Our target is ribosomal RNA large subunit methyltransferase H from Rhodopseudomonas palustris. The site we are looking at combines helices and loops, with hydrophobic side chains lying among charged ones.

Here is the target sequence: MRVVVIAIGRLKQGPERELAERYRERFDDLGRKLGFRGPEIHEIGESRARDAPTRIAEEAAAIAALIPDKAVLVTLDERGDSLDSAGFARKLGGWRDQSTAQAIFVIGGADGLSPELRRKAKLSVSFGAATWPHQMVRVMLLEQLYRAATILSGHPYHRA

And here is our starting design, an 85-residue minibinder: SADPRELELLLELYRAYLRYYAFYARGGRENVRREFPDIPDDDLRFVEGYDGAALLRVLEEIARYQFPDAAAEIERRLREIAREF

Modelled complex:
Amino acid sequence: MRVVVIAIGRLKQGPERELAERYRERFDDLGRKLGFRGPEIHEIGESRARDAPTRIAEEAAAIAALIPDKAVLVTLDERGDSLDSAGFARKLGGWRDQSTAQAIFVIGGADGLSPELRRKAKLSVSFGAATWPHQMVRVMLLEQLYRAATILSGHPYHRA
Amino acid sequence: SADPRELELLLELYRAYLRYYAFYARGGRENVRREFPDIPDDDLRFVEGYDGAALLRVLEEIARYQFPDAAAEIERRLREIAREF
């Protein structure tokens, strides 16, 4: 199963970028043995429009252009389901075992995701009650993907 | 177990957020923009959403989620960093 991350905004050189790349690389290495590929990271530039509705719409159009018709779509949203690491691993493993071609994780910009994208999602996930910066959400997602892979393989990284 | 480099990177991030909040608490958004002209809009909105105690609690929640084996050390170091501001 291909794992794809579509994120609004670019990680500049710094601690978020280094953390994200470390977790991406660990998932790629471990995930290949588990029937996963990636994650592939697609960065989309933030809209420079002056009003929030226009920024949301431009970003949504760019995201939609990267989503194939038969993908499991997951949105990262503070209003989403709070899953523990075991629950997240069960979802990821379940989609793989159902012969899902792609699981696509979407991280919106500062203005959030369009209602249309949220409605298309198979699952919406939150990392607690707080509204996180988008760069931090990417670090958190990539760490959770690696942790899910360790749970599915029995690797000692995760301590439930 | 926590990688020492990952721990230091995470603490570098937390120090930046606490520093943004310290400038925000003294003179609002304009003070932050003056001192950090390249601050991402997300980071500014994030620190504006909390008081100092709530921000510290939120950063500790991330640390517990990502580094459960080192969470007590991370929480101690975050409290020490917060006292600098």

All the structures and binding changes we discuss are computed, not measured.

At the outset, the binder's first helix lies along the target helix bearing Pro15, Leu19 and Arg22. Its third helix meets the target around Pro133 and His134, and its fourth reaches target Trp132, Met136 and Met140. Each mutant is made from the running best, which for now is the starting design.

## Mutant 1: E12R

Versus the running best, E12R is predicted to bind about equally well. Binder Glu12, in the first helix, rests against target Pro15, and arginine does the same, although binder Leu13 loses touch with target Met136. Presumably the proline needs only the hydrocarbon stem that both side chains offer. We keep glutamate.

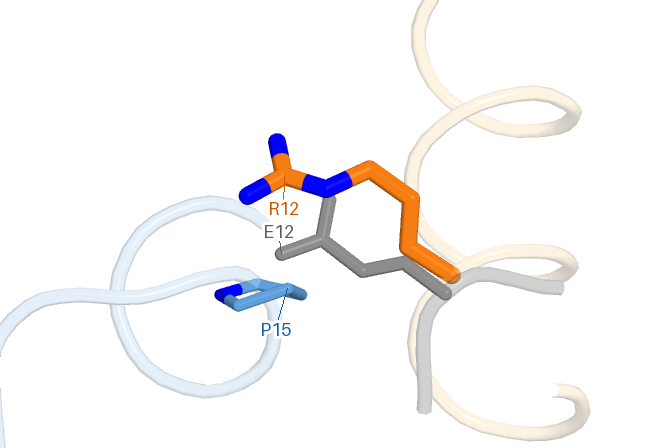
E12R beside target Pro15, with the old side chain in gray, the new one in orange and the target in blue. Each close-up shows one of several predicted models, with close polar atoms joined by dashes; the text counts only contacts that most of the models share.

## Mutant 2: E6H

The modelled interaction of the E6H variant loses a great deal of strength against the running best. Glu6, in the binder's first helix, lies against target Leu19, Arg22 and Tyr23 and forms salt bridges with target Arg22 and Arg26. The mutant cannot be placed reliably, so its contacts are unknown. A mostly neutral histidine is probably a poor partner for two arginines, and glutamate stays.

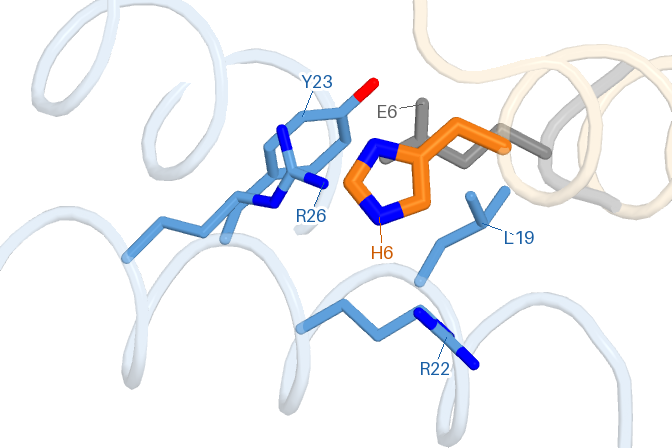
E6H with target Leu19, Arg22, Tyr23 and Arg26.

## Mutant 3: L9G

L9G is expected to weaken the complex severely. One turn further along the helix, binder Leu9 nestles among target Pro15, Glu18 and Leu19. Again we have no trustworthy structure for the mutant. Glycine has no side chain to fill that space and tends to loosen helices, and either effect could matter. We retain leucine.

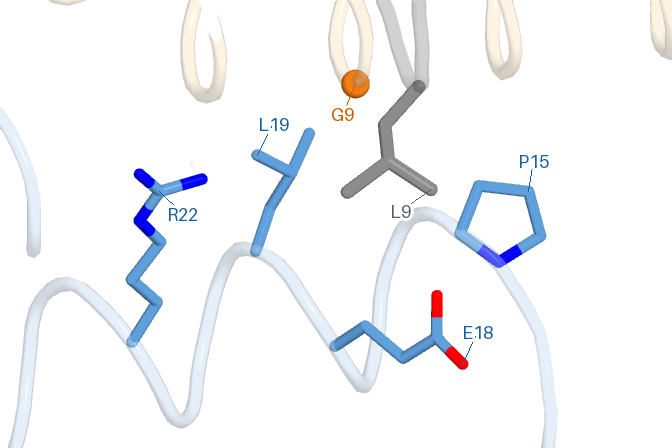
L9G facing target Pro15, Glu18, Leu19 and Arg22.

## Mutant 4: L9V+D69A

With L9V+D69A, predicted affinity for the target decreases. Binder Val9 reaches the same three target residues as leucine. In a binder loop, Asp69 grazes target Arg159, whereas alanine grazes target Ala160. Binder Glu12 also leaves target Pro15, and binder Arg45 loses its hydrogen bond to the backbone of target Ala110.

The shorter valine may fit less snugly, or the acid may be missed near an arginine. We cannot separate the two edits, and neither is kept.

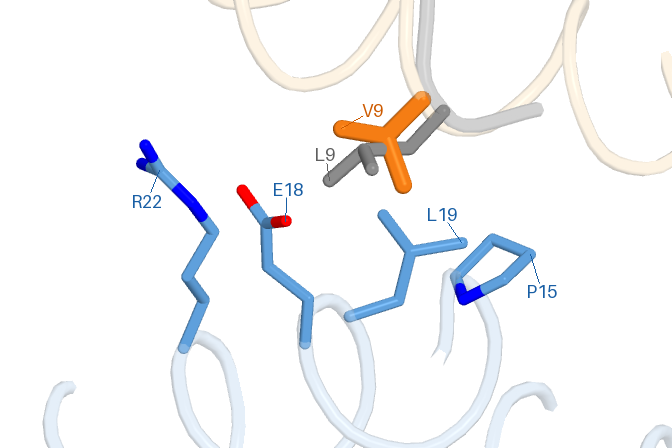
The L9V edit with target Pro15, Glu18, Leu19 and Arg22.

## Mutant 5: Y17W

Applied to this binder, Y17W is predicted to be roughly neutral. Tyr17, in the binder's first helix, touches target Pro133, and the larger tryptophan reaches target Met136 too. Meanwhile, binder Asp42 and Arg45 lose their contacts with target Ala110, so gain and loss may cancel. Tyrosine remains.

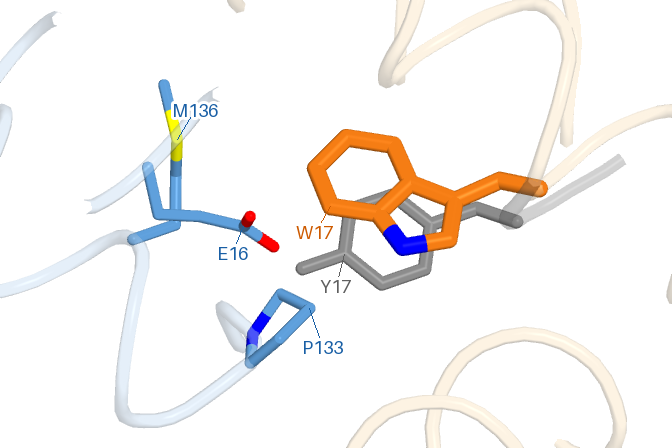
Y17W near target Glu16, Pro133 and Met136.

## Mutant 6: D43E

Versus the running best, D43E is predicted to bind better. Asp43, in the binder's third helix, sits near another negative charge, target Glu16. Glutamate still has that neighbor, but it also forms a salt bridge with target Lys12 and leans on target Pro133. Its extra methylene plausibly supplies the reach.

Around it, binder Tyr17 meets target Met136 while binder Leu13 loses that contact. Binder Tyr20 hydrogen-bonds to target Lys12, and binder Pro40 meets target His134. We carry D43E forward.

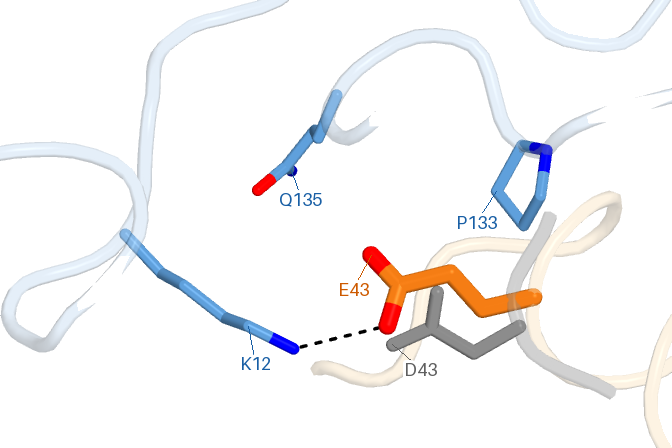
D43E with target Lys12, Pro133 and Gln135.

## Mutant 7: D42P

The D42P variant's computed interaction loses strength against the running best. Asp42, in the binder's third helix, fits against target Ala110, Pro133 and His134, hydrogen-bonding to both the backbone and side chain of that histidine. Proline still touches the last two residues but makes neither bond, which likely explains the drop.

Binder Tyr20 and Glu43 also let go of target Lys12, and binder Pro40 leaves target His134. We keep aspartate.

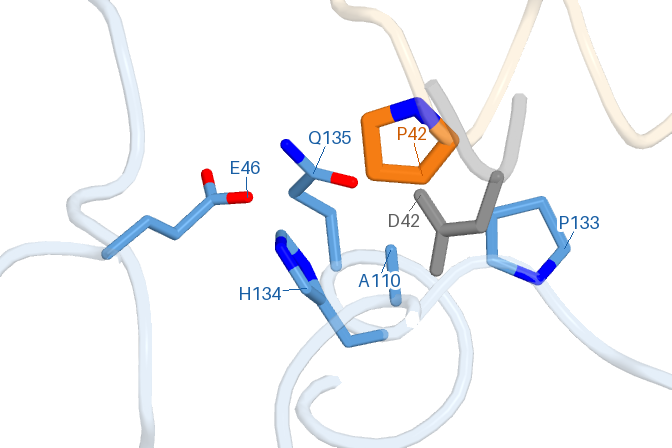
D42P among target Ala110, Pro133, His134 and Gln135.

## Mutant 8: D42K

D42K is expected to weaken the complex. Lysine at this binder position touches target Ala110 and His134, but lacks both of aspartate's hydrogen bonds. The same neighboring contacts vanish as with proline, although binder Glu43 gains a hydrogen bond to the backbone of target Gln135.

Two very different replacements thus suggest that target His134 favors a short hydrogen-bond acceptor opposite it. Aspartate stays.

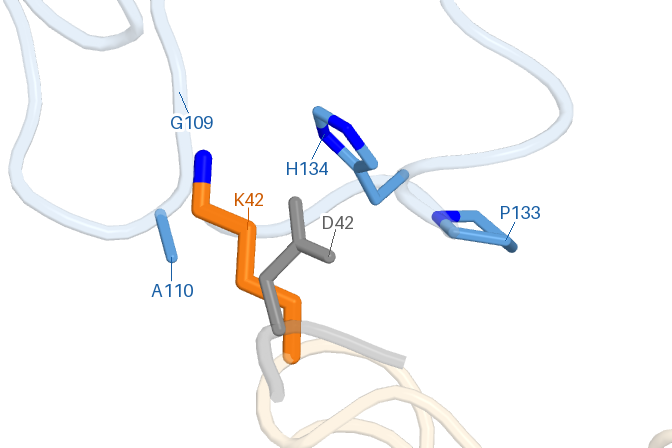
D42K alongside target Gly109, Ala110, Pro133 and His134.

## Mutant 9: E12K

E12K against the running best comes out about equivalent in predicted binding. Like glutamate and arginine before it, the binder's lysine rests on target Pro15, so charge seems unimportant here. Binder Tyr20 and Glu43 lose their bonds to target Lys12 at little apparent cost, which cautions us against crediting those bonds alone for the effect of D43E. We leave this edit behind.

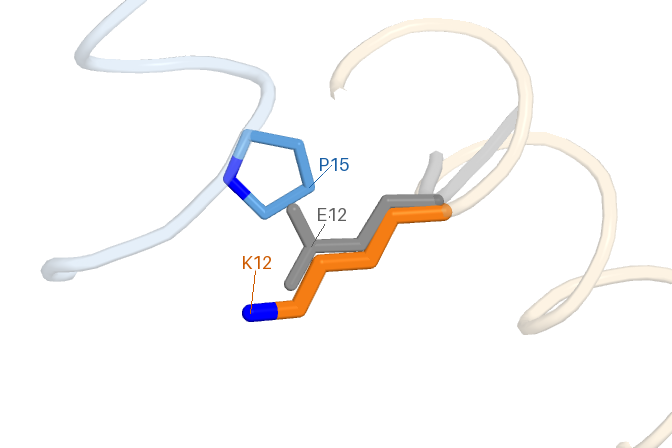
E12K next to target Pro15.

## Mutant 10: I62Y

With I62Y, affinity for the target is expected to increase. Ile62, in the binder's fourth helix, contacts target Trp132 and Met136. Tyrosine keeps both and extends to target Met140. Aromatic rings pair well with tryptophan and methionine, so fuller coverage of this hydrophobic patch is a reasonable explanation.

Elsewhere, binder Glu6 recovers its packing and salt bridge with target Arg22, and binder Leu13 returns to target Met136. Binder Leu10, Tyr17 and Tyr20 lose contacts with target Leu19, Met136 and Lys12, respectively. I62Y joins D43E in the running best.

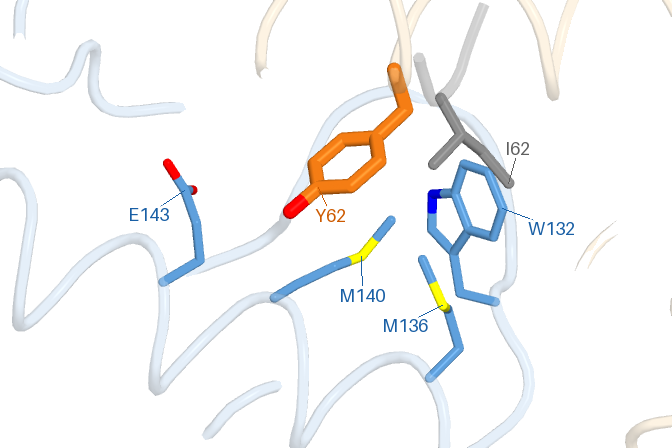
I62Y with target Trp132, Met136, Met140 and Glu143.

## Mutant 11: L10I

L10I is predicted to be essentially neutral for binding. In the binder's first helix, Leu10 only brushes target Leu19 and Met136, and so does isoleucine. Binder Gln66 loses a hydrogen bond to target Tyr23, but the swap itself probably involves too little contact to matter. We keep leucine.

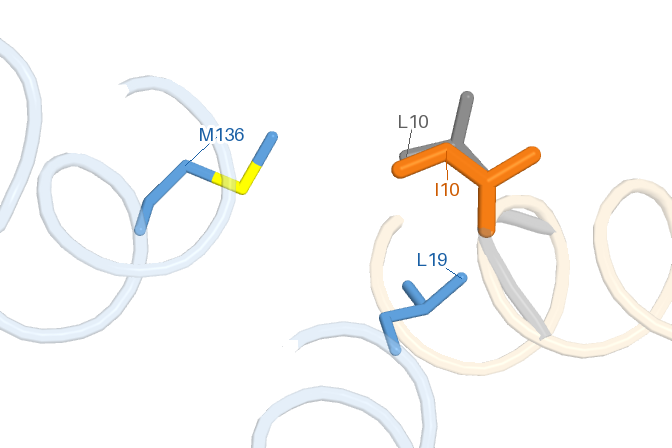
L10I near target Leu19 and Met136.

## Mutant 12: F46V

Versus the running best, F46V is predicted to bind far worse. Phe46, in the binder's third helix, covers target Trp132 and Pro133, while valine reaches only the proline. Binder Tyr62 also comes away from target Trp132 and Met136, and binder Asp42 no longer packs against target His134.

New contacts appear, from binder Leu10, Tyr50 and Tyr65 to target Leu19, Thr131 and Arg147, respectively, but evidently do not compensate. The ring seems to support the surrounding interface as well as its own contacts, and it stays.

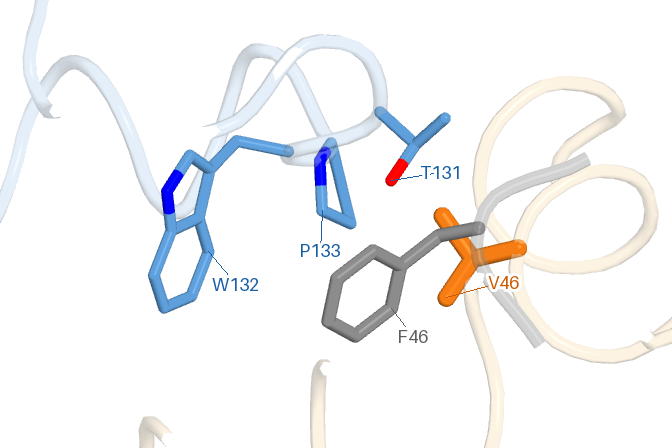
F46V opposite target Thr131, Trp132 and Pro133.

## Mutant 13: R5Y

The modelled interaction of the R5Y variant roughly keeps the strength of the running best. Arg5, early in the binder's first helix, forms a salt bridge with target Glu18 and lies along target Arg22. Tyrosine packs against both and hydrogen-bonds to the glutamate. That looks like an even exchange, and we retain arginine.

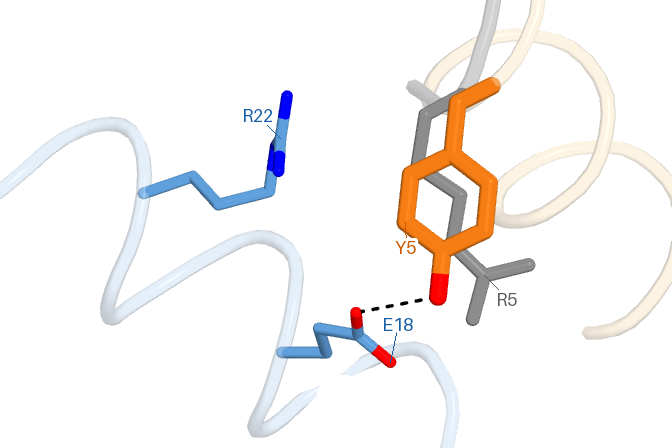
R5Y with target Glu18 and Arg22.

## Mutant 14: L13I+Y14F

L13I+Y14F is expected to strengthen the complex. Both positions lie in the binder's first helix. Binder Ile13 keeps leucine's contacts with target Pro15, Glu16 and Met136. Binder Tyr14 only skims target Trp132 and Met136, whereas phenylalanine settles against both.

Shedding the hydroxyl may suit this nonpolar patch, but isoleucine could also adjust the fit, so the credit belongs to the pair. Both go forward.

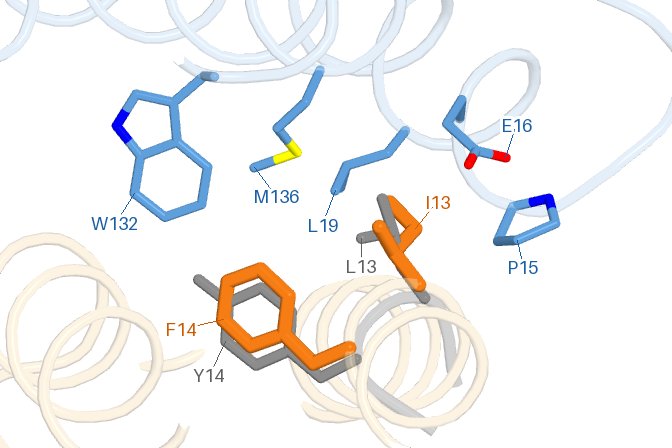
L13I+Y14F with target Pro15, Glu16, Leu19, Trp132 and Met136.

## Mutant 15: Y20Q

Y20Q and the running best are about equivalent in computed binding. Neither tyrosine nor glutamine holds a lasting target contact from this spot in the binder's first helix, which probably explains the indifference. Further away, binder Gln66 trades its contacts with target Tyr23 and Glu143 for a backbone hydrogen bond with target Arg147. Tyrosine stays.

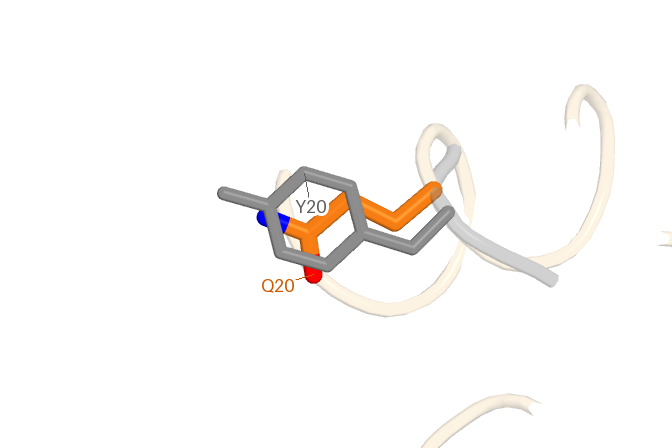
Y20Q, with no target residue close enough to be drawn.

## What this target wants

The best design overall is D43E+I62Y+L13I+Y14F, which is predicted to bind far better than the start.

Here is its sequence: SADPRELELLLEIFRAYLRYYAFYARGGRENVRREFPDIPDDELRFVEGYDGAALLRVLEEYARYQFPDAAAEIERRLREIAREF

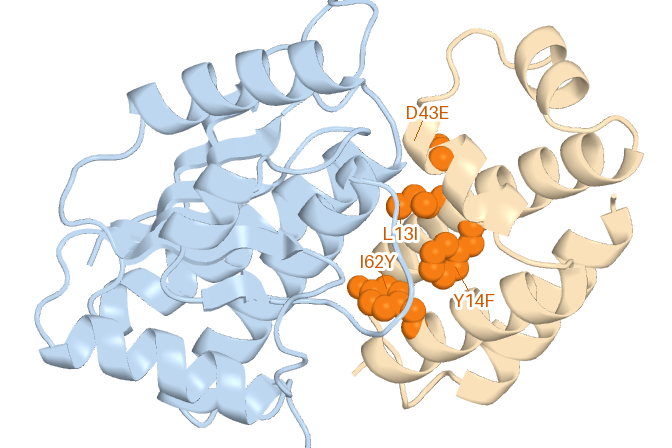
The whole final complex, with the target in pale blue, the binder in pale orange and the side chains that differ from the start as orange spheres.

The predictions favor aromatic coverage of target Trp132, Pro133, Met136 and Met140, supplied by binder Phe46 and Tyr62 and joined by the Ile13 and Phe14 pair. Along the target's helix, they favor an acid at binder position 6 facing the two arginines, and leucine's bulk at binder position 9. Near target Pro133 and His134, they favor a hydrogen-bonding aspartate at binder position 42 and the longer glutamate at 43.

Binder positions 5, 10, 12, 17 and 20 tolerate the replacements tried, with no clear predicted gain. What the predictions tell us to avoid is removing the binder's acids at 6 and 42, stripping the side chain from 9, or shrinking the ring at 46 to a small aliphatic group.